# Reshaping a minibinder against a carboxymuconolactone decarboxylase family protein

The target is a carboxymuconolactone decarboxylase family protein from Hyphomicrobiales.

Target sequence: MTPRIPQLDYAEAGEDVRAAHDEEMRLRGRMTNMKRTLLHSPPALRIYGEWFTLRDQLLPVLGNRAILLFAQAICRASRSRVGASFMQRALIQSGEDPDHLAPTEAETALIALGAALGTDPQSVPDPVWDRVAALYPDKTLVDLTAFAGLMVATNLFTDVVRTEFDPELEPFAVTFPDQAR

Starting binder: MAYGNLTPEERNQLQDAQEDARRAYGASPRTYARAVRELKKYDEENPDASLGELISKFIEILARLMK

Predicted complex (target, then binder):
């Protein structure tokens, strides 16, 4: 798949773009192909990077596994190959066996919400929302919903610009029936 | 909790090395997940461990689990 926007390299960049590159490397340590595309616009790179800020807000409340299961549910429902493969790699890297997961009651509720959000956010059923809302305070519900918004935005961005698949994702690739062409 | 002595770039390097070792040994997802959890426990007990020490320890763990 040929990307619609060139994926920038450090050597190709002007001074403000190199500064944004260096800051992202300092904060998160890797320039993925999506980030190399975002790098054309330092503000866009910074805004999409707030996904990690929201993940960090959720971490002490949900725990790492719940966040990954929620994000993966969004990515799979969105049919995002890049997003779903990133979450698959993250889940395996966290020490989970995806074939032998036993989701908790809270994780099951989050998976259902993530799937609804990734499918059609205007059609999230009230019982699906209410089950999650019963578990967490309003601040966490805001963080969770905002995090989901950045996850959907990430999936939209990578799909629209046809982000090249990062080599590190290949062993963890998630495919969808019509994409396997 | 996770690898506090490493920079973000070093954490990515560790992740890459773990995944390379998984492929080299042909470890199942279950075996790999166990090795990852054991390395996290090692890091909790050895919070000053360097990148090189963590990579070496992971290879040691994975080799043992593949016997």
């Amino acid at each position: 798949m040929t990307p619609r926007i060139p994926q920038l390299d450090y050597a190709e960049a002007g001074e403000d773009v190199r500064a944004a590159h260096d800051e992202e490397m300092r904060l998160r340590g890797r320039m993925t192909n999506m980030k190399r595309t975002l790098l054309h616009s330092p503000p866009a790179l910074r805004i999409y990077g707030e996904w990690f800020t929201l993940r960090d807000q959720l971490l002490p409340v949900l725990g790492n596994r719940a966040i990954l299961l929620f994000a993966q549910a969004i990515c799979r429902a969105s049919r995002s190959r890049v997003g779903a493969s990133f979450m698959q790699r993250a889940l395996i890297q966290s020490g989970e066996d995806p074939d032998h997961l036993a989701p908790t009651e809270a994780e099951t509720a989050l998976i259902a919400l993530g799937a609804a959000l990734g499918t059609d956010p205007q059609s999230v059923p009230d019982p699906v929302w209410d089950r999650v809302a019963a578990l967490y305070p309003d601040k966490t519900l805001v963080d969770l919903t905002a995090f989901a918004g950045l996850m959907v935005a990430t999936n939209l961005f990578t799909d629209v610009v046809r982000t090249e698949f990062d080599p590190e994702l290949e062993p963890f690739a998630v495919t969808f029936p019509d994409q396997a062409r | 909790m996770a690898y506090g002595n490493l920079t973000p770039e070093e954490r990515n390097q560790l992740q890459d090395a773990q995944e390379d070792a998984r492929r080299a040994y042909g470890a199942s997802p279950r075996t790999y997940a166990r090795a990852v959890r054991e390395l996290k426990k090692y890091d909790e007990e050895n919070p000053d461990a360097s990148l090189g020490e963590l990579i070496s320890k992971f290879i040691e763990i994975l080799a043992r689990l593949m016997k």

All structures and outcomes here are computed predictions, untested by experiment.

## The main contacts of both helices

The first mutant is Asn12Phe, in binder helix 1. Asn12 hydrogen-bonds to the backbone of target Arg28 and Gly29, and both bonds to and rests against target Arg30. With this substitution, the predicted interaction is severely undermined. No reliable pose emerges, probably because the ring is too bulky for this loop and cannot hydrogen-bond to it.

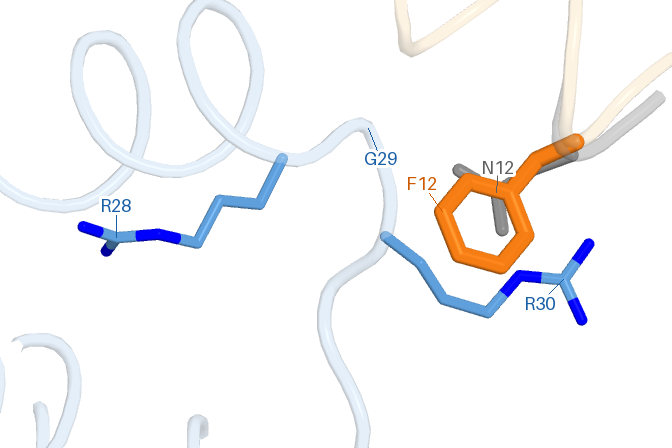
Asn12Phe beside target Arg28, Gly29 and Arg30, with the old side chain gray, the new one orange and target residues blue. Throughout, dashed lines are the polar contacts of just the one model drawn; the text follows the consensus of the predictions, so the two can differ.

Tyr32Lys, in helix 2, replaces a ring that lies against target Ile92 and hydrogen-bonds to Gln93. When you put it into the binder, predicted affinity falls steeply. The binder cannot be placed with confidence; a flexible, charged lysine is presumably a poor cover for isoleucine.

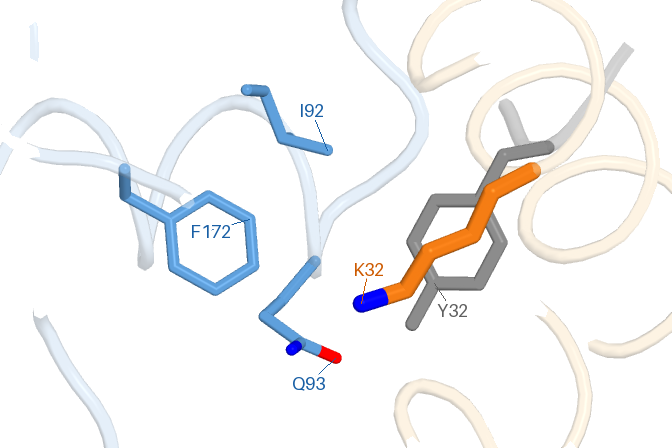
Tyr32Lys with target Ile92, Gln93 and Phe172.

Arg30Val/Tyr32Asp/Val36Ile changes that tyrosine along with binder Arg30, which engages target Asp97 and His100, and binder Val36, which sits on target Gly95. The computed verdict is much weaker binding than the incumbent, still the starting design. There is no dependable pose. Losing the ring is a plausible cause, though the substitutions cannot be separated.

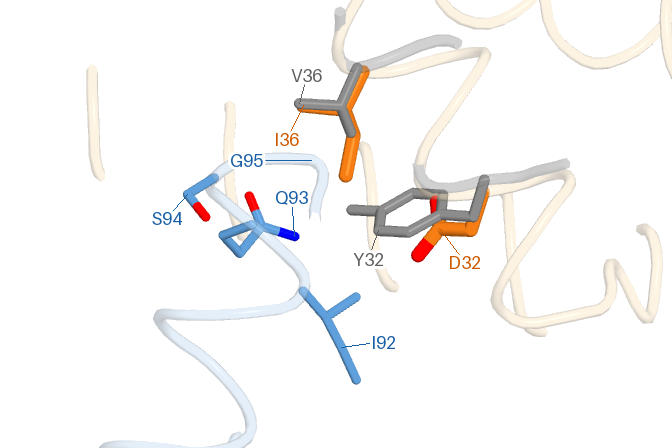
Val36Ile and Tyr32Asp with target Ile92, Gln93, Ser94 and Gly95.

Pro8Gln/Asp16Phe/Val36Gly alters the proline lying on target Leu27 and Arg28, the aspartate salt-bridged to target Arg30 and Arg89, and the valine over target Gly95. Modelled binding afterward is far weaker, with no convincing placement. Removing an acid from between arginines could be costly, but so could putting glycine into a helix.

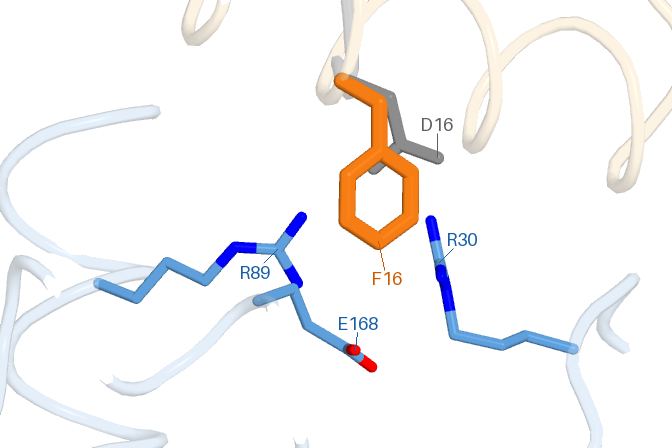
Asp16Phe, laid onto the earlier design's pose, with target Arg30, Arg89 and Glu168.

## Around the rim

Arg30Tyr changes only the binder arginine that forms a salt bridge with target Asp97 and packs against and hydrogen-bonds to His100. As a result, the modelled interaction is undermined. Tyrosine merely grazes Asp97, so the ring may add bulk without offering anything in place of the old contacts.

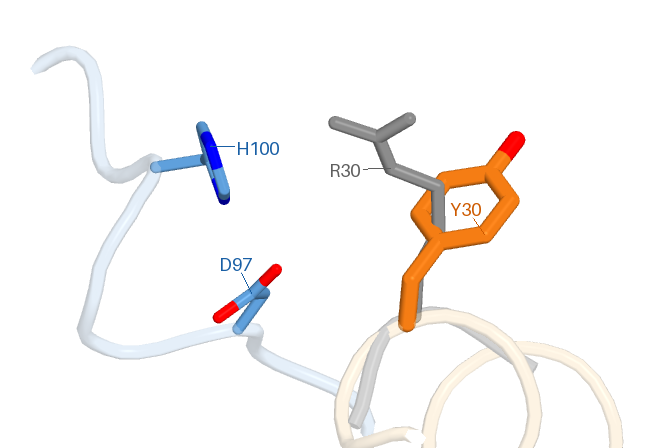
Binder Arg30Tyr with target Asp97 and His100.

Next is Gln18Glu/Glu19Met/Arg23Tyr. Binder Gln18 hydrogen-bonds to target Gln93, Glu19 pairs with target Arg89 and touches Phe172, and Arg23 leans on target Pro171. When you put these in together, expected affinity falls. Met19 lies against Pro171 and Phe172, and Tyr23 against Pro171, but Glu18 hardly reaches Gln93 and the salt bridge from position 19 is gone. Binder Asn12 also loses its bond to target Arg30, and Gln15 its packing on Arg89. Apparently the nonpolar contacts do not repay the disrupted polar network.

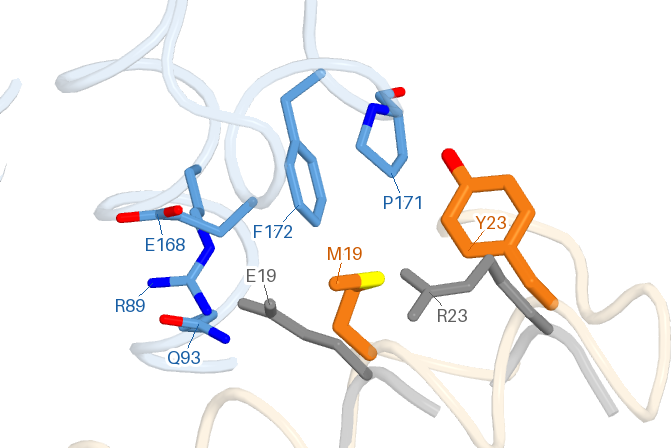
Glu19Met and Arg23Tyr with target Arg89, Gln93, Glu168, Pro171 and Phe172.

Glu9Ile replaces a helix 1 glutamate that only brushes target Met25 and Gly29. The prediction is improved binding relative to the incumbent. Isoleucine settles against both residues, and its hydrocarbon likely suits methionine better than a carboxylate does. Although binder Glu19 stops packing on target Arg89, this mutant becomes the incumbent.

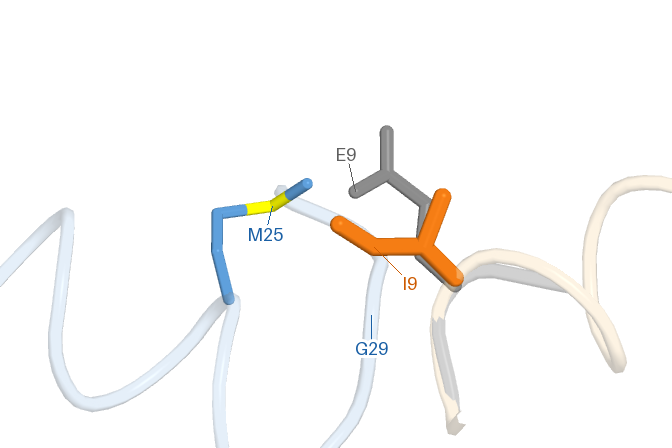
Glu9Ile with target Met25 and Gly29.

## Along the target's backbone and loops

In Asn12Ser/Arg30Ala/Lys40Arg, the old asparagine holds target Arg28 through Arg30, binder Arg30 by now only skims target Asp97 and His100, and Lys40 touches target Ser94 and bonds to its backbone. Binding after these substitutions is predicted to be stronger. Ser12 hydrogen-bonds to the Gly29 backbone and, through its own backbone, to target Arg30. Arg40 bonds to the backbone of target Gln93 as well as Ser94, while Ala30 scarcely meets Asp97. A neater fit at 12 or arginine's wider reach may help, but neither is isolated. All three are carried forward with Ile9.

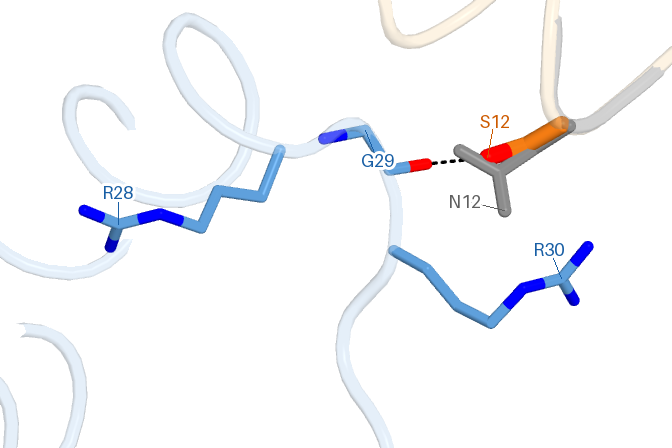
Asn12Ser with target Arg28, Gly29 and Arg30.

Tyr32Phe/Ala33Glu/Arg40Tyr changes the tyrosine on target Ile92 and Gln93, the alanine on target Gly95, and the new backbone-binding arginine. Owing to these substitutions, the computed interaction is badly undermined, leaving no trustworthy pose. The missing hydroxyl, crowding at Gly95 and the lost arginine bonds are all possible causes.

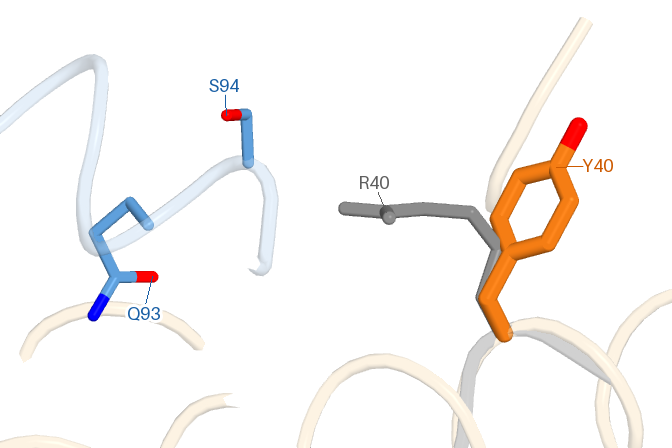
Arg40Tyr, laid onto the earlier design's pose, with target Gln93 and Ser94.

Ala30Met lengthens a binder side chain in only marginal contact with target Asp97. When you introduce it, predicted affinity drops sharply. Methionine just brushes Asp97 and His100, and the contacts do not explain so large a loss.

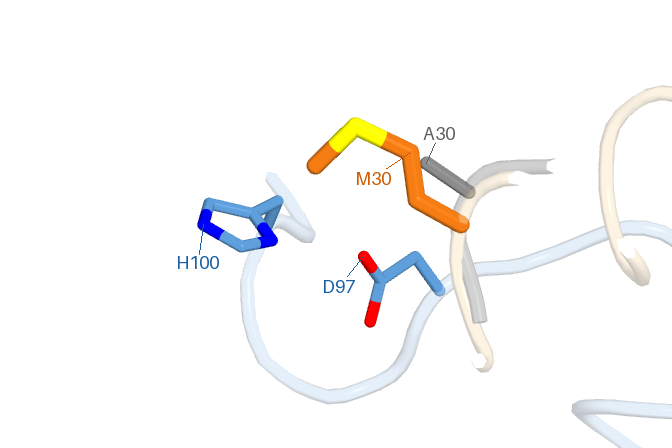
Binder Ala30Met with target Asp97 and His100.

Ser12Phe replaces the serine bonded to target Gly29 and Arg30. The computed call is greatly weakened binding relative to the incumbent. As before, phenylalanine here yields no credible pose, which suggests that the loop needs a small polar partner.

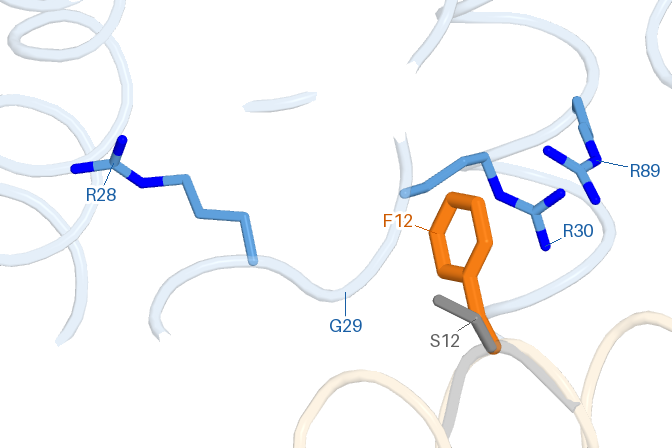
Ser12Phe, laid onto the earlier design's pose, with target Arg28, Gly29, Arg30 and Arg89.

## The target's Ile92 and Phe172 patch

Arg22Met changes a helix 1 residue that lightly touches target Ile92 and Phe172. Binding afterward is expected to be weaker. Methionine does pack against target Pro171 and Phe172, but binder Val36 comes off target Gly95, so the local gain may cost helix 2 some of its fit.

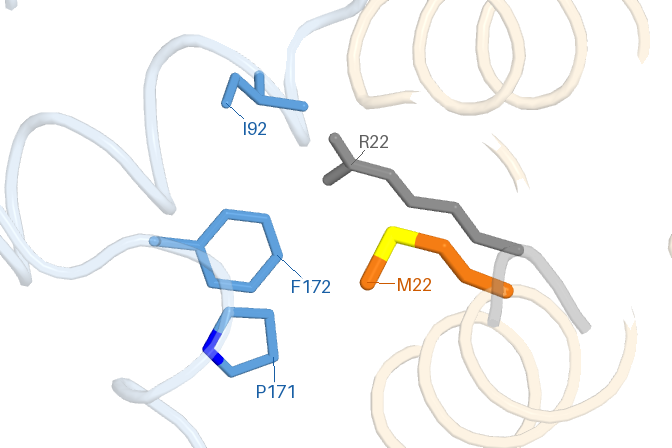
Arg22Met with target Ile92, Pro171 and Phe172.

Pro29Leu, in helix 2, replaces a proline in glancing contact with target Asp97. With this substitution, the modelled interaction is reinforced. Leucine reaches target Ile92 and Phe172, and covering that hydrophobic surface probably outweighs the bond that binder Arg40 loses to the target's Ser94 backbone. Leu29 joins the incumbent.

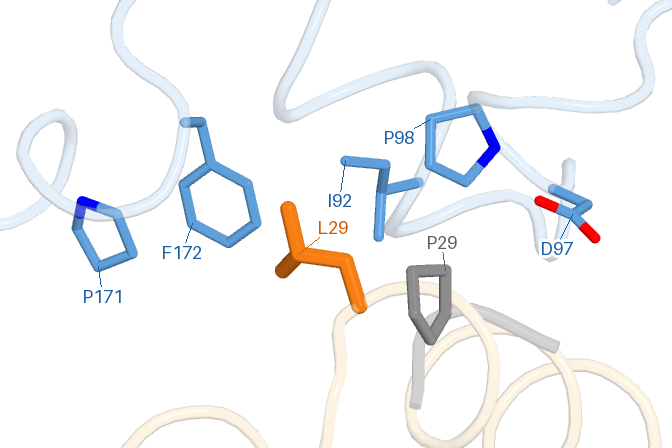
Pro29Leu with target Ile92, Asp97, Pro98, Pro171 and Phe172.

Tyr32His swaps the ring that now rests on target Ile92 and Gln93 and hydrogen-bonds to the latter. When you put histidine there, computed affinity falls a long way. It keeps Ile92 but loses Gln93, and binder Leu29 slips off Ile92. The shorter ring seems unable to span both target residues as tyrosine does.

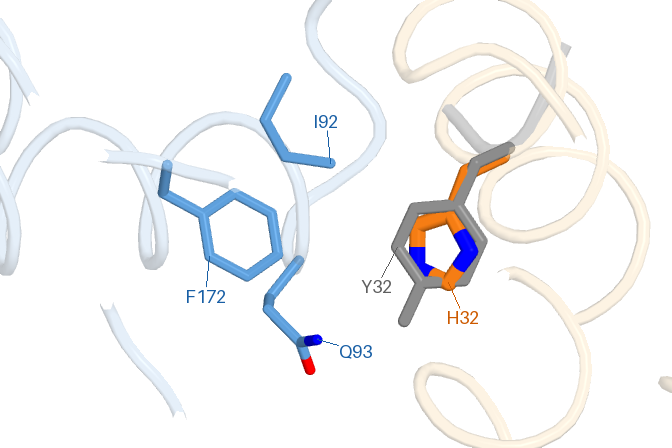
Tyr32His with target Ile92, Gln93 and Phe172.

## The start of helix 1

Pro8Thr replaces the proline seated on target Leu27 and Arg28. The prediction is weakened binding relative to the incumbent. Threonine retains only Arg28, and binder Ile9 loses target Met25. Proline's rigid ring may both supply packing and position its neighbor.

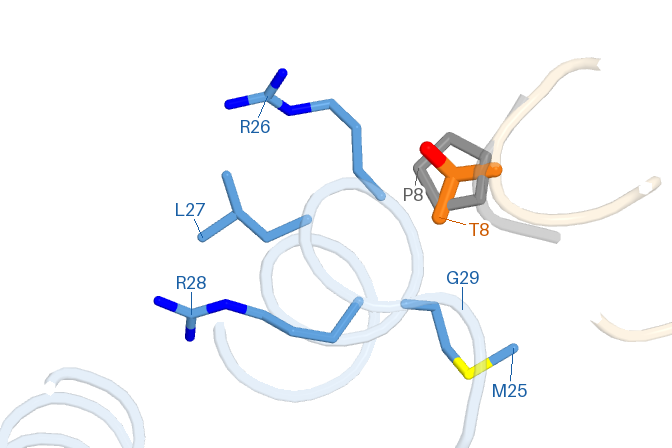
Pro8Thr with target Met25, Arg26, Leu27, Arg28 and Gly29.

## The whole interface

The best design carries Glu9Ile/Asn12Ser/Pro29Leu/Arg30Ala/Lys40Arg. Its interface is modelled with confidence, and its predicted binding is far better than that of the starting design.

Final binder: MAYGNLTPIERSQLQDAQEDARRAYGASLATYARAVRELRKYDEENPDASLGELISKFIEILARLMK

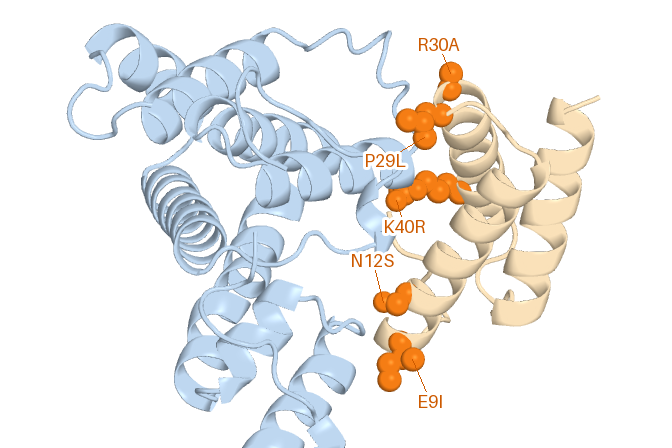
The final complex, with the target pale blue, the binder pale orange and side chains that differ from the start as orange spheres.

On helix 1, the predictions favor nonpolar packing at the tip, with Pro8 on target Leu27 and Arg28 and Ile9 on target Met25, followed by a small polar residue at 12 against the target's Gly29 loop. The favored design also keeps Gln15, Asp16 and Glu19 as a polar, acidic face toward target Arg30 and Arg89, although none of these is changed alone.

On helix 2, they favor leucine at 29 over target Ile92 and Phe172, and tyrosine at 32 to cover Ile92 while bonding to Gln93. Compact Ala33 and Val36 lie over target Gly95, Arg37 bonds to its backbone, and Arg40 rests on target Ser94.

The predictions argue against phenylalanine at binder position 12, tyrosine or methionine at 30, replacing Pro8 or Tyr32, and stripping the acids that face the target's arginines. Added hydrophobic contact appears to pay when it reaches nonpolar target side chains and leaves most of the surrounding fit intact.